This site on a thioesterase from Mycobacteriaceae posed a mixed chemical problem. Its strands displayed a tryptophan and an isoleucine among small residues, with arginines and acidic side chains close by. A binder had to cover the nonpolar surface while leaving those charges either paired or in water. All structures and binding effects described here came from computation, not experiment.

Target sequence: MVSGIDLAAMLHDAANDLVAELFGAADLNSLAKLVIRPVLRGISAVFDAPLTPGTPVIVGATLESLSRRSFELRTGAWMAQTRELVAHGGAAFVVVDAKSRKAVAVPENVTDALRRLRPALSASAKTSDNQ

Starting nanobody (VHH): EVQLVESGGGLVEAGGSLRLSCVASGLTSSIDSMAWFRQVPGQEREFVSHILVPFDDTYYADSVKGRFTISRDNAKNAMYLQMNELKPDDTAVYYCAAQSSWSRHLTKPSSYDFWGQGTQVTVSS

Numbering ran sequentially along each chain, without an antibody scheme. All substitutions were in the binder, whose loops CDR1, CDR2 and CDR3 formed most of the starting interface.

## Round 1: Trp102Gln

With Trp102Gln in CDR3, predicted affinity fell. The indole had lain across target Thr62, Arg74, Thr75, Gly76 and Trp78, and the variant could not be placed reliably. A smaller, polar amide probably could not cover that broad surface. Trp102 stayed.

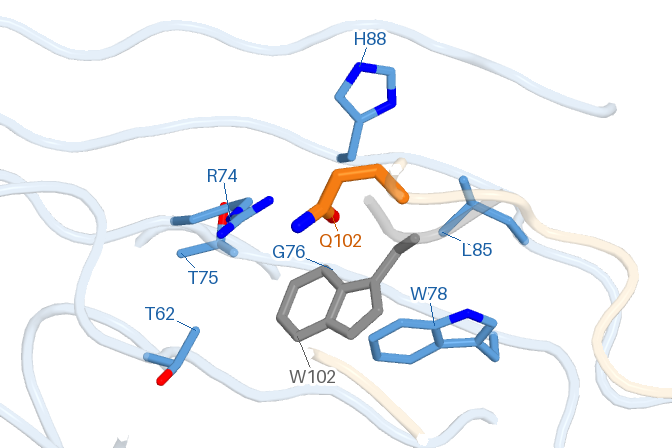
Trp102Gln overlaid on the earlier pose, with the old side chain gray, the new one orange and target residues, including Thr62, Arg74 and Trp78, blue. The close-ups each come from a single predicted structure, whose polar contacts are dashed; the text follows the consensus of the predictions, so the two can differ.

## Round 2: Ser30Gln

Ser30Gln in CDR1 left computed binding about unchanged. The serine had hydrogen-bonded to target Arg118 through its backbone, which may explain the indifference to the side chain, although the variant's pose was uncertain. The starting design remained the running best.

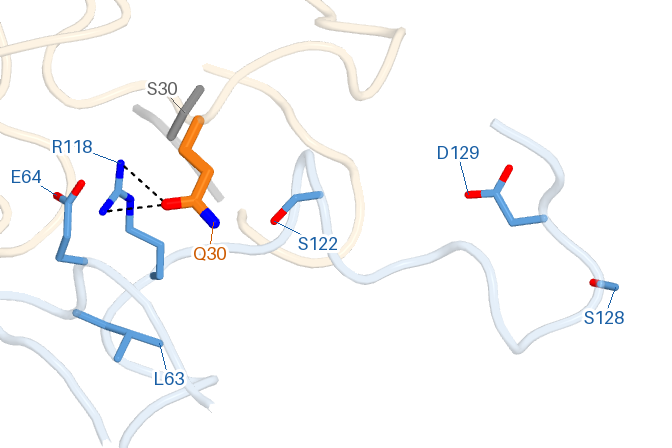
Ser30Gln with target Leu63, Glu64 and Arg118.

## Round 3: Pro54Ala and Ser101Gly

Pro54Ala in CDR2 and Ser101Gly in CDR3 together raised predicted affinity. Ala54 kept the proline's contact with target Thr62, and Gly101, like the serine, only grazed target Arg74. The pose shifted, adding hydrogen bonds from binder Trp102 to the target Thr75 backbone and from the binder Ser103 backbone to target Trp78. Greater flexibility may have let the loops settle, but neither substitution was tested alone. Both were carried forward.

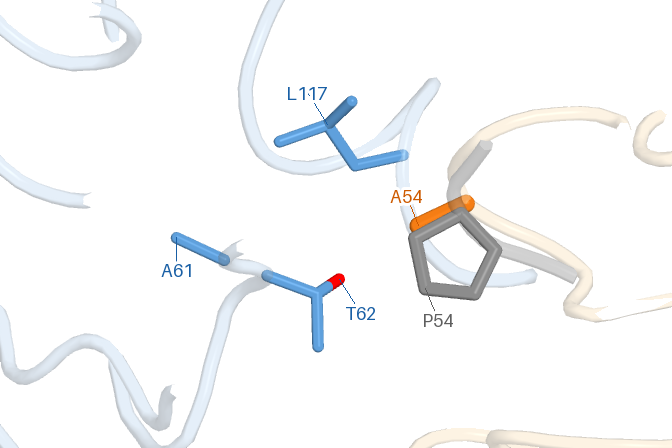
Pro54Ala with target Ala61, Thr62 and Leu117.

## Round 4: Leu52Phe

Computed binding went up with Leu52Phe in CDR2. Both side chains rested against target Trp78, but an aromatic ring plausibly matched the indole better. As the pose shifted, binder Arg104 gained a hydrogen bond to the target Asp48 backbone, while binder His50 lost contact with target Arg83. Phe52 joined the running best.

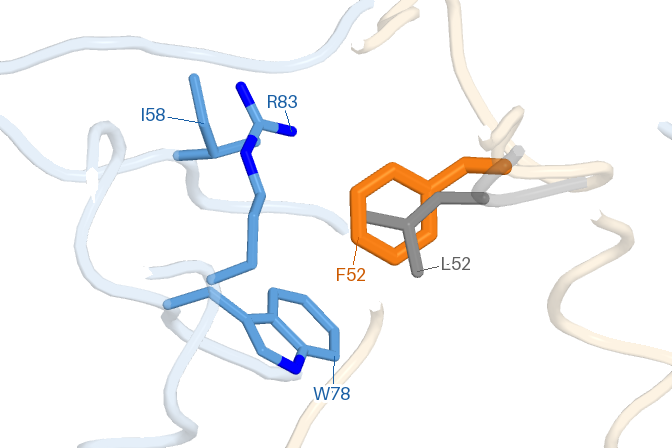
Leu52Phe with target Ile58, Trp78 and Arg83.

## Round 5: Phe52Tyr

Phe52Tyr was predicted to be severely damaging. Phenylalanine had sat against target Trp78, whereas tyrosine gave no dependable pose. The only addition was a hydroxyl, which may have lacked room or a hydrogen-bond partner. Phe52 was retained.

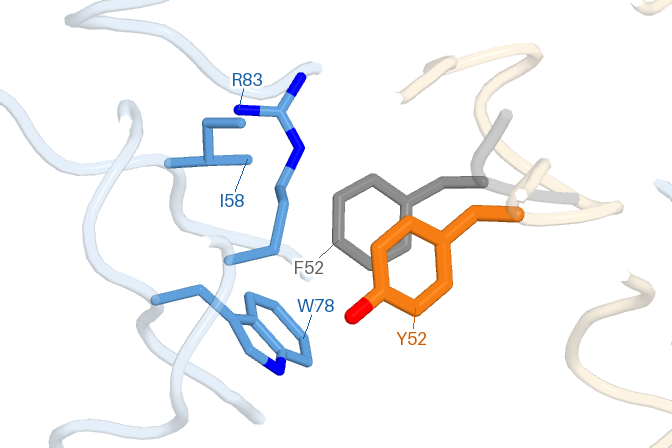
Phe52Tyr with target Ile58, Trp78 and Arg83.

## Round 6: Ile31Leu, Asp57Thr and Trp102Phe

Predicted affinity fell sharply with Ile31Leu, Asp57Thr and Trp102Phe, and none was kept. Ile31 in CDR1 had made no steady contact, while Asp57 in CDR2 had touched target Ile58 and formed a salt bridge with target Arg83. Threonine lacked that charge, and phenylalanine lacked the indole NH available to bond to the target Thr75 backbone. Either loss could have mattered, but the pose was unresolved.

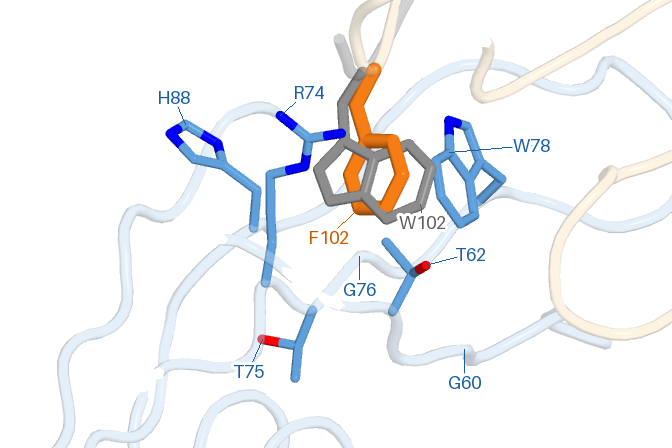
Trp102Phe with target Thr62, Arg74, Thr75, Gly76 and Trp78.

## Round 7: Ile31Arg, Phe52Met and Gly101Tyr

Combining Ile31Arg, Phe52Met and Gly101Tyr sent computed binding far down. The set put a charge at a position without steady contact, removed the ring against target Trp78, and added bulk where glycine had brushed target Arg74. No trustworthy pose emerged and the effects could not be separated. The running best stood.

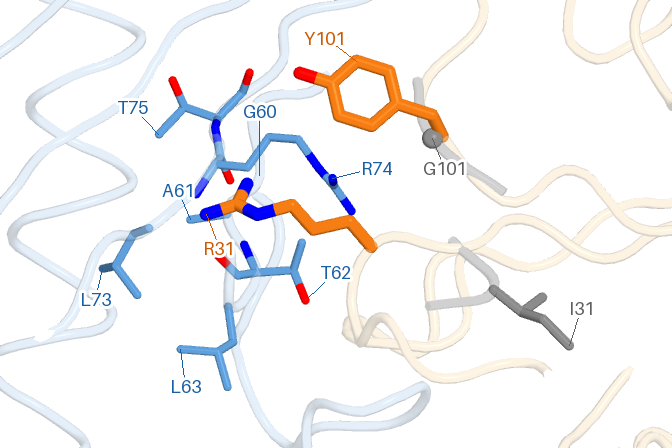
Gly101Tyr and Ile31Arg overlaid on the earlier pose, with target Thr62, Leu63 and Arg74.

## Round 8: Phe52Tyr and Asp57Tyr

Phe52Tyr with Asp57Tyr brought a large fall in predicted affinity and was dropped. The variant, which had no reliable placement, changed the ring beside target Trp78 and removed the charge paired with target Arg83. Phe52Tyr alone had produced such a fall, so the effect of Tyr57 remained unknown.

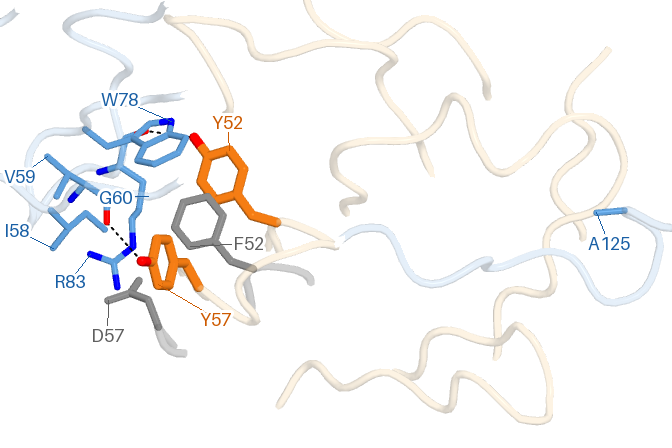
Asp57Tyr and Phe52Tyr with target Ile58, Trp78 and Arg83.

## Round 9: Leu106His

Computed binding went down steeply with Leu106His in CDR3. Leucine had nestled against target Trp78 and Arg83, sharing a backbone-to-backbone hydrogen bond with the latter. The new pose was uncertain, but a flat, polar imidazole probably suited that nonpolar contact poorly. Leu106 stayed.

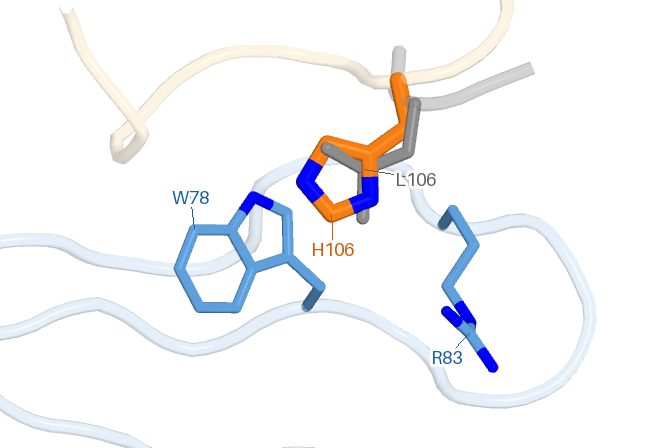
Leu106His with target Trp78 and Arg83.

## Round 10: Asp32Leu, His105Ile and Thr107Glu

Asp32Leu, His105Ile and Thr107Glu were predicted to be highly damaging together and were discarded. Asp32 in CDR1 had formed a salt bridge with target Arg74, which leucine could not replace. In CDR3, His105 had touched target Glu84, and Thr107 target Arg83. The lost charge pair was one plausible cause, though there was no credible pose to check.

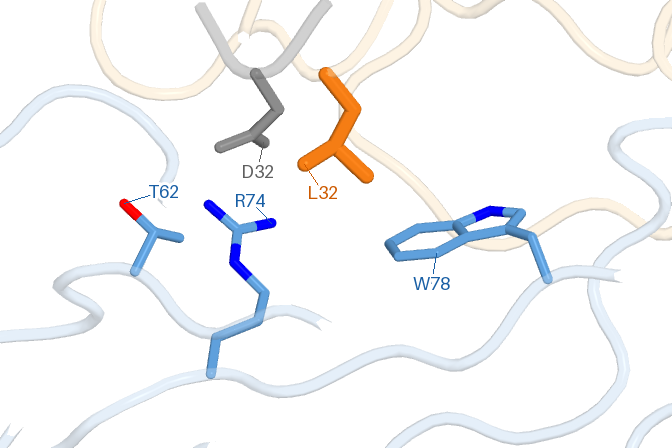
Asp32Leu with target Thr62, Arg74 and Trp78.

## Round 11: Asp57Asn, Ser110Glu and Ser111Gly

Predicted affinity rose greatly with Asp57Asn, Ser110Glu and Ser111Gly. Asn57 stayed against target Ile58 and replaced the salt bridge to target Arg83 with a hydrogen bond. Binder His50 now touched and hydrogen-bonded to that arginine, and binder Lys108 gained a salt bridge with target Glu84. Binder Arg104 lost its bond to the target Asp48 backbone.

CDR3 positions 110 and 111 made no steady contact before or after, but could have influenced the loop's shape. The wider polar network seemed to outweigh the lost charge pair, and all three substitutions entered the running best.

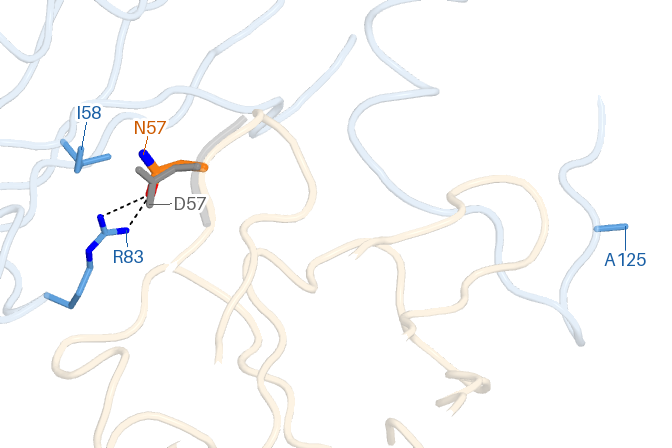
Asp57Asn with target Ile58, Arg83 and Ala125.

## Round 12: Trp102Phe and Arg104Leu

With Trp102Phe and Arg104Leu, computed binding went down markedly. In a shifted pose, Phe102 reached target Gly60, Ala61 and Pro119 and bonded through its backbone to target Arg74, but the hydrogen bond to target Thr75 disappeared. Arg104 had made a salt bridge with target Asp48 and a backbone pairing with target Leu85. Leu104 instead leaned on target Leu85 and His88, with a backbone bond to target Trp78.

The salt bridge between binder Asp32 and target Arg74 also broke. The new contacts apparently did not compensate for the lost polar anchors, and neither substitution was kept.

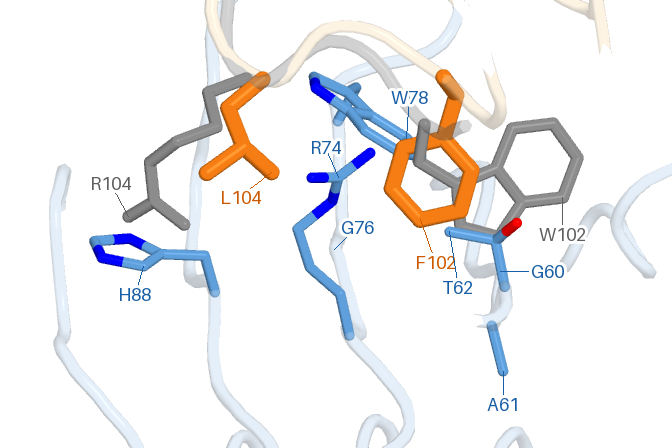
Trp102Phe and Arg104Leu, with the old binder overlaid on the new pose, beside target Thr62, Arg74, Trp78 and His88.

## Round 13: Asn57Asp, Gln99Thr and His105Phe

Asn57Asp, Gln99Thr and His105Phe lowered predicted affinity, leaving the running best unchanged. Position 99 in CDR3 still had no steady contact, and Phe105 touched target Glu84 as histidine had. Asp57 restored the salt bridge to target Arg83, but binder His50 lost that arginine and binder Lys108 lost target Glu84. This mirrored round 11 and suggested that Asn57 supported the network, although it was never changed alone.

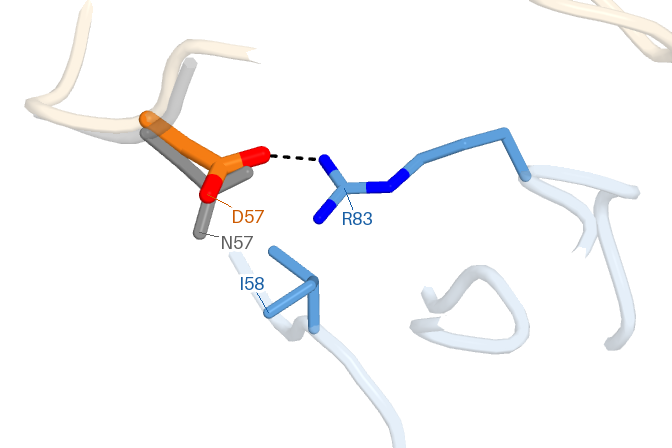
Asn57Asp with target Ile58 and Arg83.

## Round 14: Ser30His and Phe52Tyr

Ser30His plus Phe52Tyr was predicted to be very damaging and was not adopted. Ser30 had only skimmed target Arg74 and Arg118, whereas Phe52 had pressed against target Trp78. The variant's placement was unclear, but round 5 made tyrosine the likelier cause.

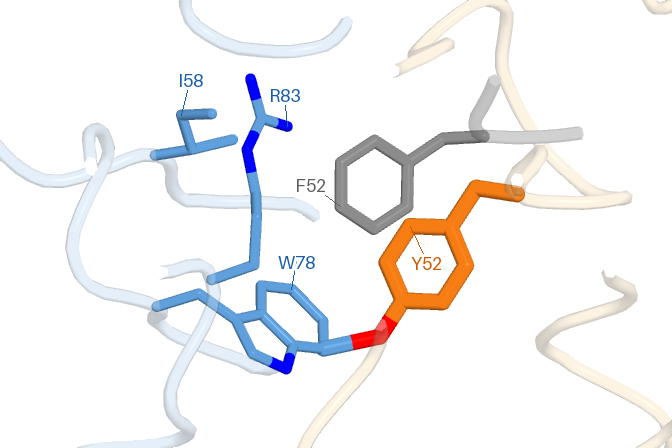
Phe52Tyr with target Ile58, Trp78 and Arg83.

## Round 15: Ala54Asp, Arg104Asp and Leu106His

Predicted affinity fell heavily with Ala54Asp, Arg104Asp and Leu106His, and none was carried forward. Ala54 had touched target Thr62 and Leu117, where a carboxylate might be costly to bury. Asp104 reversed the charge paired with target Asp48, probably causing repulsion. Leu106His, beside target Trp78 and Arg83, had already been damaging alone, and without a settled pose the aspartates' share stayed uncertain.

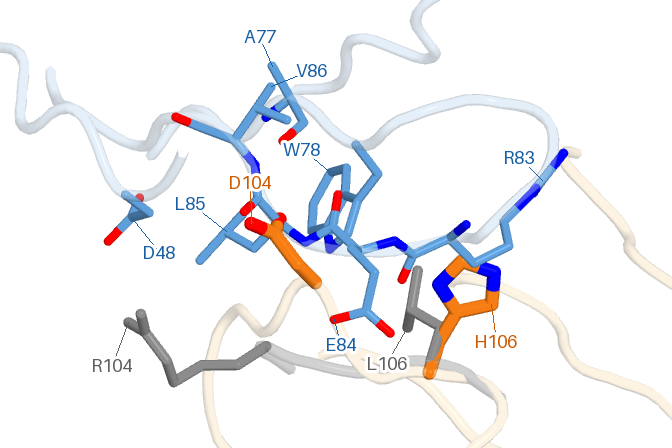
Arg104Asp and Leu106His overlaid on the earlier pose, with target Asp48, Trp78, Arg83 and Glu84.

## The resulting design

The overall best design came from round 11 and carried Leu52Phe, Pro54Ala, Asp57Asn, Ser101Gly, Ser110Glu and Ser111Gly. Its computed binding was far above that of the starting design, and its interface was modelled with confidence.

Final sequence: EVQLVESGGGLVEAGGSLRLSCVASGLTSSIDSMAWFRQVPGQEREFVSHIFVAFDNTYYADSVKGRFTISRDNAKNAMYLQMNELKPDDTAVYYCAAQSGWSRHLTKPEGYDFWGQGTQVTVSS

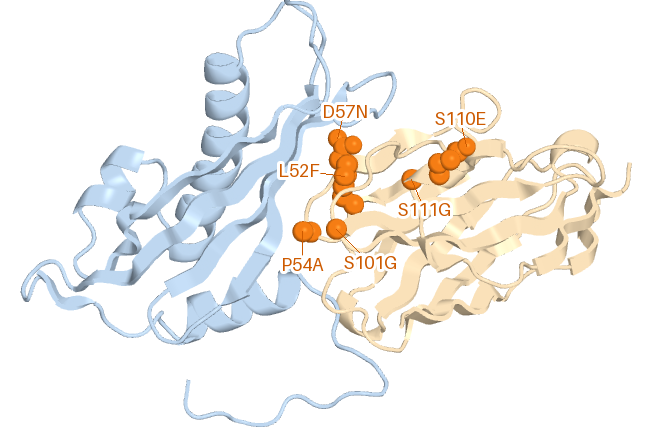
The final complex, with the target pale blue, the binder pale orange and side chains that differ from the start as orange spheres.

## What the target wanted

The predictions favored nonpolar cover around target Trp78: tryptophan at binder position 102, phenylalanine at 52 and leucine at 106, accompanied by the untested Phe55. Small residues at binder positions 54 and 101 were favored as a pair.

Around that core, the favored design paired binder Asp32 with target Arg74, binder Arg104 with target Asp48, and binder Lys108 with target Glu84, while the CDR3 backbone bonded to target Arg83 and Leu85. Target Arg83 appeared better served by hydrogen bonds from binder Asn57 and His50 than by a salt bridge.

The clearest substitutions to avoid were those that added polarity to the core: Phe52Tyr, Trp102Gln and Leu106His. Shrinking binder Trp102 to phenylalanine, or giving up the charges of binder Asp32 or Arg104, was also disfavored in the predictions, though only tested alongside other substitutions.